A surface that mixes greasy, aromatic and charged side chains poses an awkward chemical problem: a binder gains by shielding the nonpolar groups from water, but pays for every polar group it buries without a partner. The site considered here was such a surface, built mostly from β-strands, on an archaeal protein of the 6-pyruvoyl tetrahydropterin synthase family.

The target sequence was: MIGYIRIDGWKAGIKFSAAHIIPEYEKCGRLHGHSYAIHAKVYGNPNEKGIIMDFIHLKNSLKEIAEELDHKILIPEKHKSVKVKKIDDYVELINNGKRYLFPKEDCAFLPVSSTSAESLAHYIADRLACKINEKNITEIEIGLDEGQGQGAWVKRRIEQ

The starting minibinder, 63 residues long, was: GDDDNDDDYPYLLVIFLDLDGENGAEKAAKRYKREQKAARKFIKEKEGDPNAKIKFIPEIFKN

Predicted complex (target, then binder):
Amino acid sequence: MIGYIRIDGWKAGIKFSAAHIIPEYEKCGRLHGHSYAIHAKVYGNPNEKGIIMDFIHLKNSLKEIAEELDHKILIPEKHKSVKVKKIDDYVELINNGKRYLFPKEDCAFLPVSSTSAESLAHYIADRLACKINEKNITEIEIGLDEGQGQGAWVKRRIEQ
Amino acid sequence: GDDDNDDDYPYLLVIFLDLDGENGAEKAAKRYKREQKAARKFIKEKEGDPNAKIKFIPEIFKN
């Protein structure tokens, strides 16, 4: 029997606050922050105990990912036009003629080309997939909300 | 004034503050003051311009 288990990030407290710049959107071209929640669905066949995945394992894995992003400025290292320099304890970021200076410890450097909800959800799905060792799991879905009522959902197959 | 237009500043220093928890506001204020001092020292040393303008922008994470 194929089924899924799910986590509602708002209700389970799988949340983080982060700031980013999305240069492609005029209003988002300036630095701003969001409250995020991570939702998950994990698909698979129940094991011999009738379990797809331990809920505590899933929640802890998601909390670890959220903690790495929480209170961070999300830096898209693969972005084409955002110029980033790491200088001593600071990060210099240039976008649209604005020169930002961030304490390096406040930054999360992500191997992504964008920090849109869609791109971050893909990143989070990849991170969760790396934490899954259960052979009965076939697919995950990650939802990432940017505040209440809007977000992106992505699917990722788990190759065993 | 100097603070009316972000475009008049060569550097925008953004400091994110966490107001949550016991003594959160006091801890955030101490961090803000410390980071301002450190950033002025850094810019003076790296740019060689003691008159470089820095606009300090405190931002608050929402939980």

Every structure and binding outcome below was predicted by computer, and none was measured. Each mutant was made from the current lead, the best binder so far, and compared with it. The starting design held that role first, although the model could not place it on the target with confidence.

The first mutant carried Pro10Asp, in the loop before the binder's first strand, where the proline had no assignable contacts. The prediction was essentially unchanged, and the mutation was not kept. Trading a rigid ring for a more flexible, acidic residue left the placement unresolved.

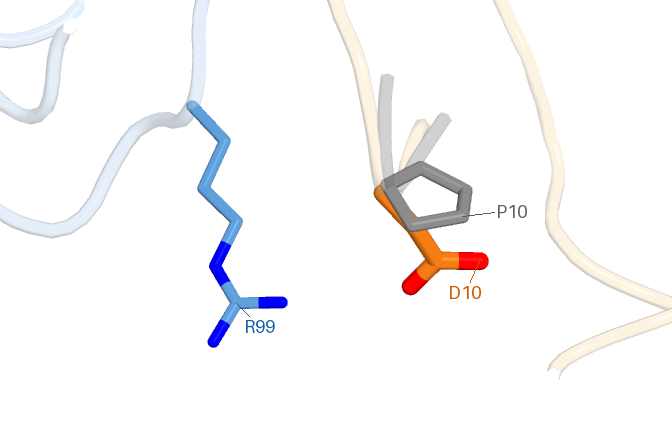
Pro10Asp near target Arg99, with the old side chain in gray, the new one in orange and the target residue in blue. Here and below, any dashes link polar atoms that lie close in one sampled model; the text counts only contacts that most of the models share.

Tyr11Asn, in the first strand, was paired with Arg31Gln, in the helix, replacing a ring and a positive charge with neutral amides. Neither original residue had a known partner. This mutant came out behind in the prediction. It had no dependable pose either, so the cost could not be traced to a contact or to one mutation.

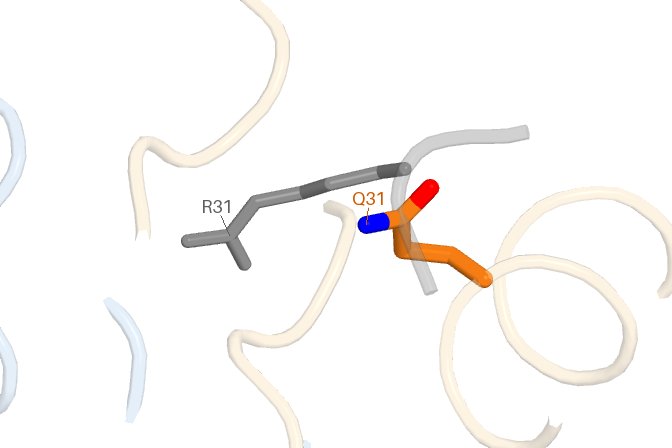
Arg31Gln, with the old binder laid onto the new pose and no target residue close enough to draw.

Phe16Ser and Phe42Asn exchanged two phenylalanines of uncertain role, in the first strand and the helix, for small polar residues. The pair was predicted to destabilize the complex. Losing so much nonpolar surface may have hurt the binder's fold or its interface, but the docking remained too uncertain to tell.

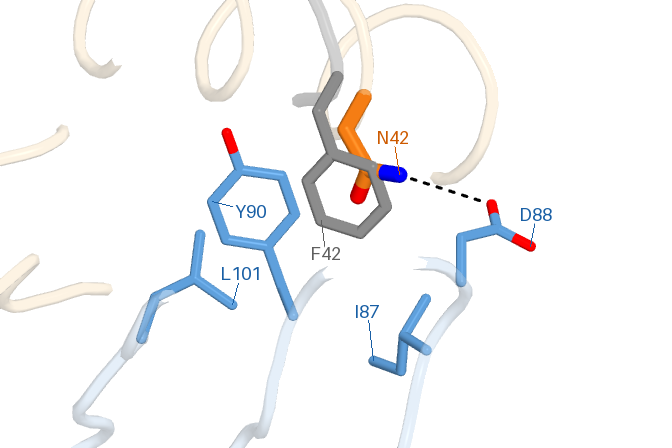
Phe42Asn with target Ile87, Asp88, Tyr90 and Leu101.

Two helix positions without established contacts changed together in Arg31Gly and Ala39Trp. By the model, the result was less likely to bind, and again no clear pose emerged. Glycine tends to weaken helices and tryptophan needs far more room than alanine, so either could have been responsible.

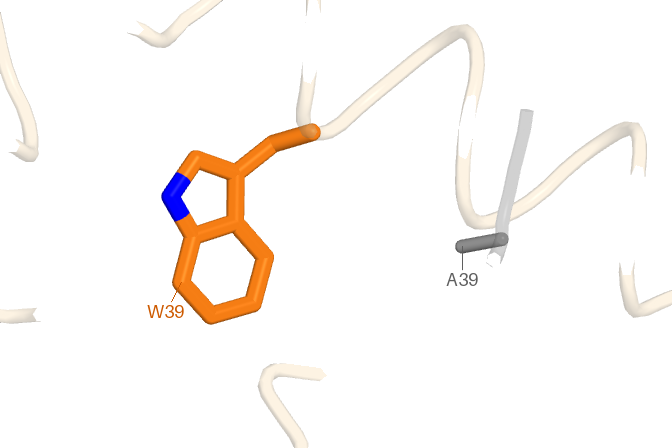
Ala39Trp, with the old binder superimposed on the new pose and no target residue within drawing range.

Asp18His altered the loop after the first strand, while Lys46Tyr altered the far end of the helix. Both removed charges whose partners, if any, were unknown. The prediction put this mutant behind the current lead, with no trustworthy contacts to explain why.

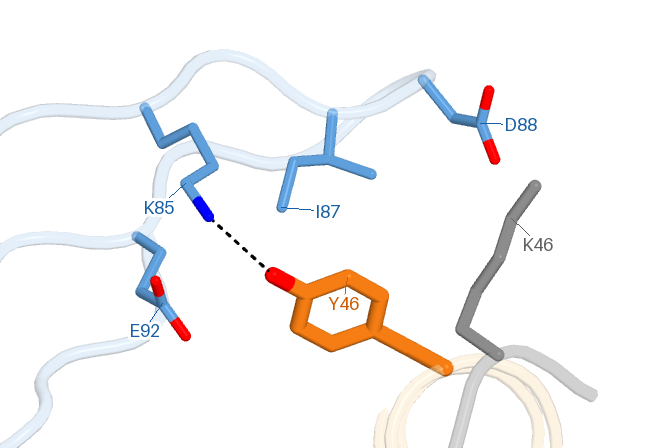
Lys46Tyr with target Lys85, Ile87, Asp88 and Glu92.

Arg31His changed the helix arginine alone, its contacts still undefined. Binding became less likely in the model. Although the placement stayed doubtful, this single mutation suggested that something about arginine, perhaps its reach or its dependable charge, was useful here.

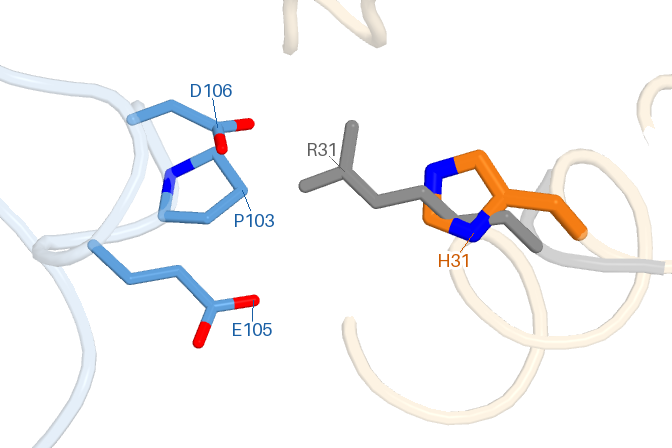
Arg31His with target Pro103, Glu105 and Asp106.

In the binder's second strand, Phe61His replaced a nonpolar ring of unknown contacts with a smaller, polar one. The exchange was predicted to be destabilizing. A preference for a hydrophobic ring was a reasonable inference, though there was no settled interface against which to check it.

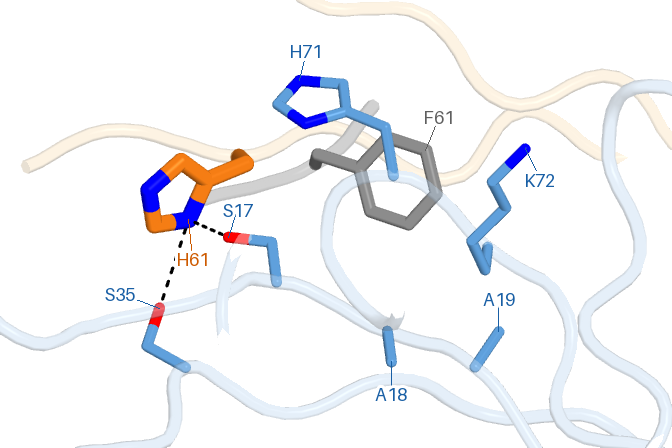
Phe61His with target Ser17, Ala18, Ala19, Ser35, His71 and Lys72.

Leu12Arg put a long, charged side chain into the first strand, where leucine had no identifiable partner. The mutant came out far ahead in the prediction and became the current lead. The binder now had a defined pose, in which the backbone of its Arg12 hydrogen-bonded to the backbones of target Arg99 and Leu101, as neighboring strands do in a β-sheet. Arg12 also rested against target Tyr100.

Leucine has the same backbone groups, so those hydrogen bonds did not by themselves explain the gain. The new side chain may have favored this alignment of the strands, or leucine may have disfavored it. Nothing here showed that the positive charge was needed.

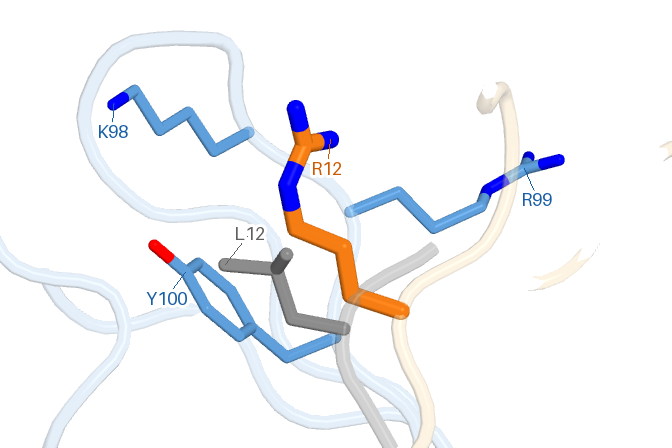
Leu12Arg with target Lys98, Arg99 and Tyr100.

Arg12Lys and Ile57Val were then made together. Binder Arg12 had been paired with the target strand and lay against its Tyr100, whereas Ile57, in the binder's second strand, had no consistent target contact. The model predicted a large destabilization, and the defined pose vanished. Lysine lacks arginine's flat guanidinium group, and the smaller valine might have loosened the binder's own packing, but the two effects could not be separated. Chemically conservative substitutions were evidently no guarantee of a similar prediction.

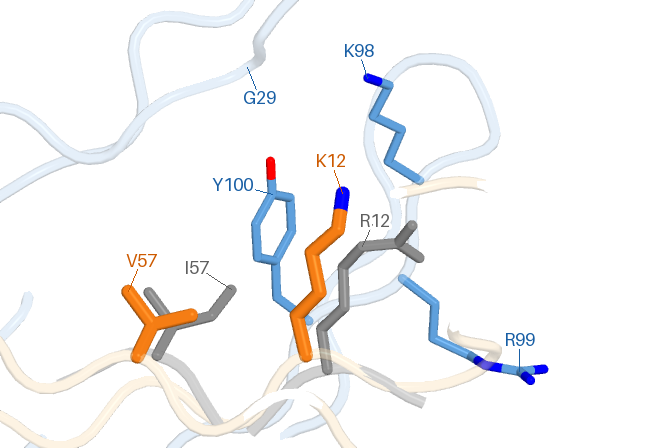
Arg12Lys and Ile57Val with target Gly29, Lys98, Arg99 and Tyr100.

Leu13His changed a first-strand residue that nestled against target Tyr90 and Leu101. This mutant fell behind in the prediction. The histidine kept the contact with Leu101 but lost Tyr90, and the helix contacts shifted: binder Glu35 and Ala39 reached target Tyr90, Glu35 also met target Pro103, and binder Phe42 left target Asp88. Binder Asn63 lost a hydrogen bond to target Ser35 as well. A polar ring probably suited this greasy patch less well than leucine, and the new contacts did not compensate.

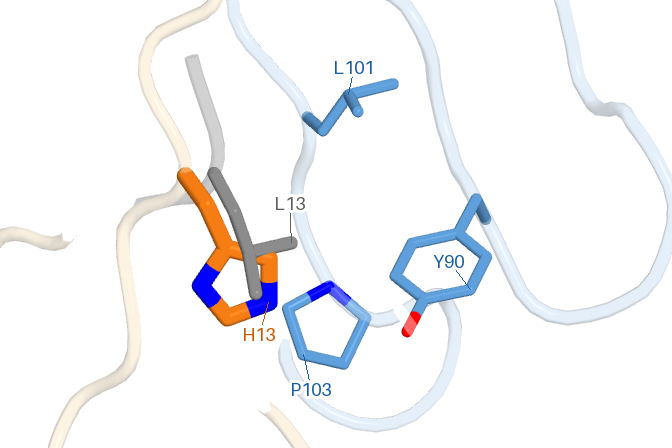
Leu13His with target Tyr90, Leu101 and Pro103.

Arg31Lys and Phe61Asn involved separate parts of the interface. In the current lead, Arg31 formed salt bridges with target Glu105 and Asp106, and Phe61 lay across target Ser17, Ala18, His71 and Lys72. The double mutant was far less likely to bind, by the model, and could no longer be placed reliably. Lysine may have spanned the acidic pair less effectively, and asparagine offered much less packing surface. Both readings agreed with the earlier histidine mutants at these positions, though each mutation's share was unknown.

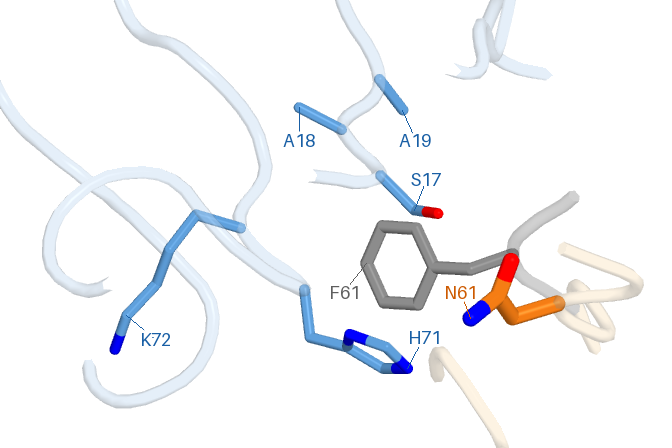
Phe61Asn, with the mutant laid onto the earlier design's pose beside target Ser17, Ala18, Ala19, His71 and Lys72.

Phe16Val shrank a first-strand residue that touched target Ala19, Leu31 and Ile73, and Glu47Phe replaced a helix residue that only grazed target Ile87. Together they were predicted to stabilize the complex, and both passed into the current lead. Val16 sat against target His71, Ile73 and Asp106, with a backbone hydrogen bond to Asp106, while Phe47 covered target Ile87 and Leu101.

Elsewhere, binder Val14, Glu35 and Glu59 gained contacts with target Ile73, Tyr90 and Ala19, respectively, as binder Phe42, Phe61 and Asn63 lost theirs with target Asp88, Lys72 and Ser35. Valine favors strands, and phenylalanine suits aliphatic neighbors better than glutamate does, so either mutation or both could have supplied the benefit.

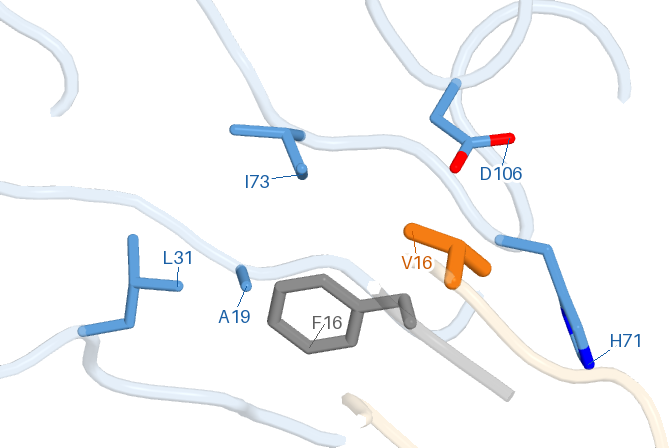
Phe16Val with target Ala19, Leu31, His71, Ile73 and Asp106.

Lys46Ala trimmed away a helix side chain that formed a salt bridge with target Asp88. The mutant landed far behind in the prediction. Alanine made no lasting contact with the target, and because it was the only mutation, the loss could be assigned to this position. Lysine's charge and reach probably helped secure this end of the helix.

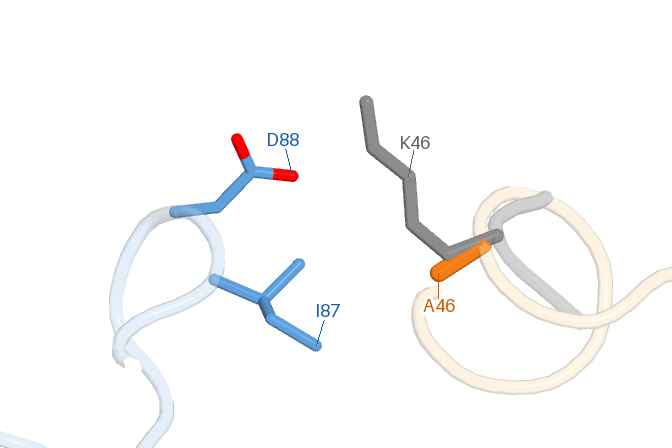
Lys46Ala with target Ile87 and Asp88.

Lys62Gly removed another lysine, this one in the binder's terminal loop, where it made a backbone hydrogen bond with target Ser17. Predicted binding stayed about level, so the current lead was retained. Glycine had no regular target partner, while binder Asp18 gained a hydrogen bond to target His71. The lost bond may have been worth little, or the new one may have offset it.

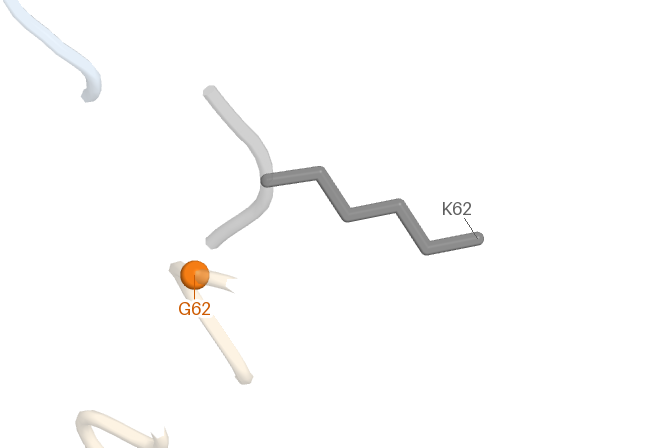
Lys62Gly, with no target residue near enough to be drawn.

Glu59Val changed a second-strand residue that leaned on target Ala19. The model rated this mutant more likely to bind, and it became the current lead. Val59 only brushed target Ala19, Leu31 and Ile73. Binder Phe42 regained target Asp88, while binder Val14 and Phe47 lost their packing against target Ile73 and Ile87, respectively. These contacts did not readily explain the gain. Plausibly, it helped to remove a charge from nonpolar surroundings or to give the strand a β-branched residue.

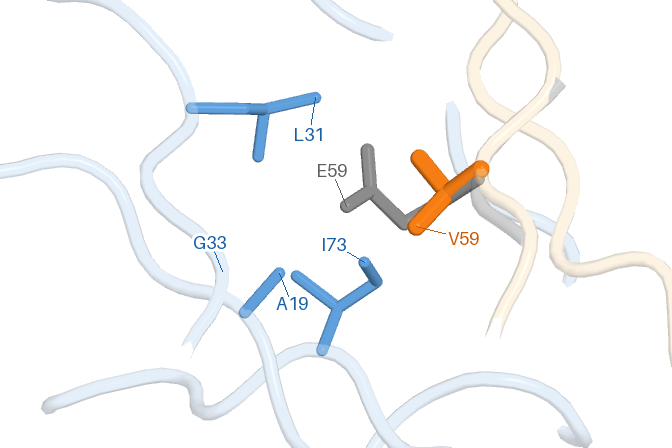
Glu59Val with target Ala19, Leu31, Gly33 and Ile73.

Ile57Leu and Phe61Arg both fell in the second strand, where Ile57 skimmed target Leu31 and Phe61 covered target Ser17, Ala18, Ala19 and His71. The combination was predicted to destabilize the complex. Leu57 lightly touched target Tyr100, and Arg61 formed a salt bridge with target Asp70 while packing against and hydrogen-bonding to target His71. Binder Val14, Glu35 and Val59 also gained packing. However, position 61 no longer covered the target's Ser17 to Ala19 stretch. That loss may have outweighed the new polar bonds, which must compete with water, although Ile57Leu could also have contributed.

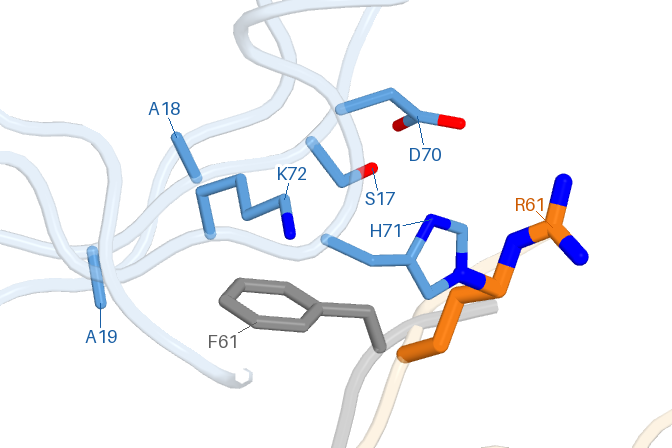
Phe61Arg with target Ser17, Ala18, Ala19, Asp70, His71 and Lys72.

Arg12Thr was combined with Asn63Thr. Besides pairing through its backbone, binder Arg12 lay against target Tyr100 and the like-charged Lys98, while the binder's terminal Asn63 hydrogen-bonded to target Asp70. The prediction showed little difference, and neither mutation was carried forward. Thr12 preserved the backbone bonds to target Arg99 and Leu101 and the contact with Tyr100, whereas Thr63 scarcely reached target His71. Binder Asp6 lost its salt bridge to target Lys98, and binder Glu35 traded its closeness to the like-charged target Glu105 for packing against target Tyr90 and Pro103.

Compensation between the mutations was possible. Still, the simplest reading was that position 12 needed to support strand pairing, which an uncharged, strand-favoring threonine could also do.

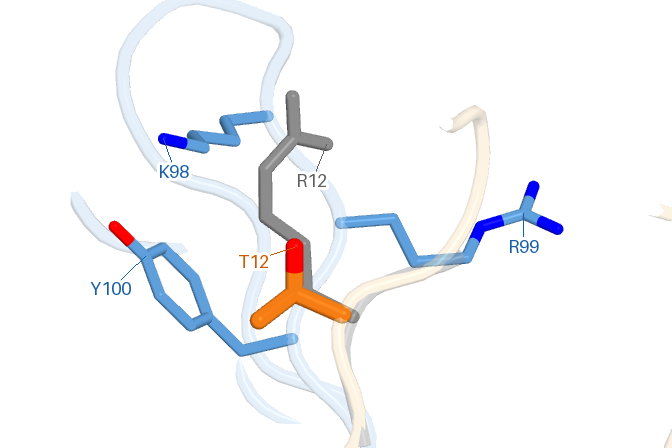
Arg12Thr with target Lys98, Arg99 and Tyr100.

Phe61Ile and Lys62Tyr changed adjacent binder residues, the first spread over target Ser17, Ala18, Ala19 and His71, the second in only glancing contact with Ser17. This mutant trailed the current lead in the prediction. Ile61 kept target Ser17 and His71, adding a backbone hydrogen bond to the latter, but lost both alanines, and Tyr62 merely grazed Ser17 and His71. Binder Val59 gained packing against target Leu31 as binder Val16 lost it against target His71. Hydrophobicity alone seemed an incomplete substitute for a broad ring, though the tyrosine's effect was not isolated.

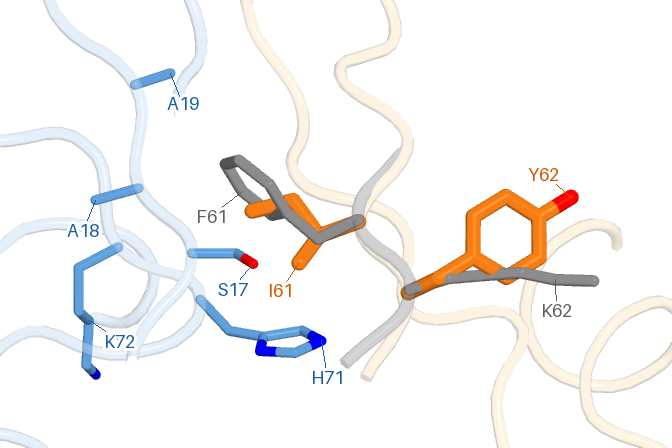
Phe61Ile and Lys62Tyr with target Ser17, Ala18, Ala19, His71 and Lys72.

The best design overall carried Leu12Arg, Phe16Val, Glu47Phe and Glu59Val. It came out far ahead of the start in the prediction, with a confidently modelled interface.

Its sequence was: GDDDNDDDYPYRLVIVLDLDGENGAEKAAKRYKREQKAARKFIKEKFGDPNAKIKFIPVIFKN

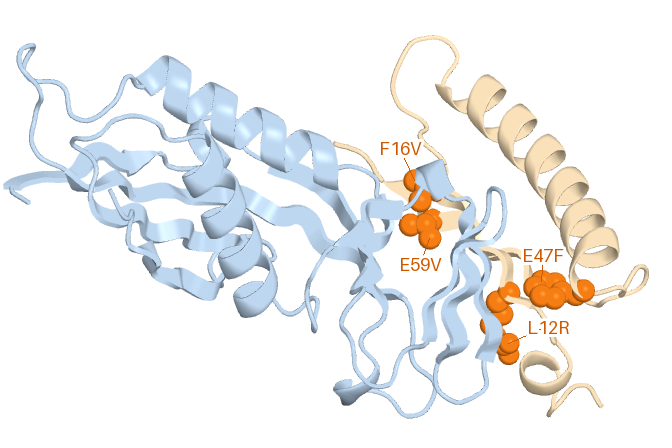
The whole final complex, with the target in pale blue, the binder in pale orange and the side chains that differ from the start as orange spheres.

The predictions favored a binder that paired a strand with the backbone of target Arg99 and Leu101, here through binder positions 12 and 14. Arginine or threonine at 12 was compatible with that pairing. Nonpolar side chains accompanied it, with leucine at 13 against target Tyr90 and Leu101, valine at 14 against target Leu31 and Phe102, and valine at 16 by target His71 and Ile73. Along the helix, the model preferred arginine at 31 for target Glu105 and Asp106, and lysine at 46 for target Asp88. Binder Phe42, Ile43 and Phe47 added packing, the last now against target Arg99, though none was tested alone. In the second strand, it favored valine over glutamate at 59, and phenylalanine at 61 across target Ser17 to Ala19 and His71.

The changes to avoid, by these predictions, were a return to leucine at 12, a polar ring at 13, the loss of Arg31 or Lys46, and giving up the phenyl ring at 61, even in exchange for new hydrogen bonds or a salt bridge.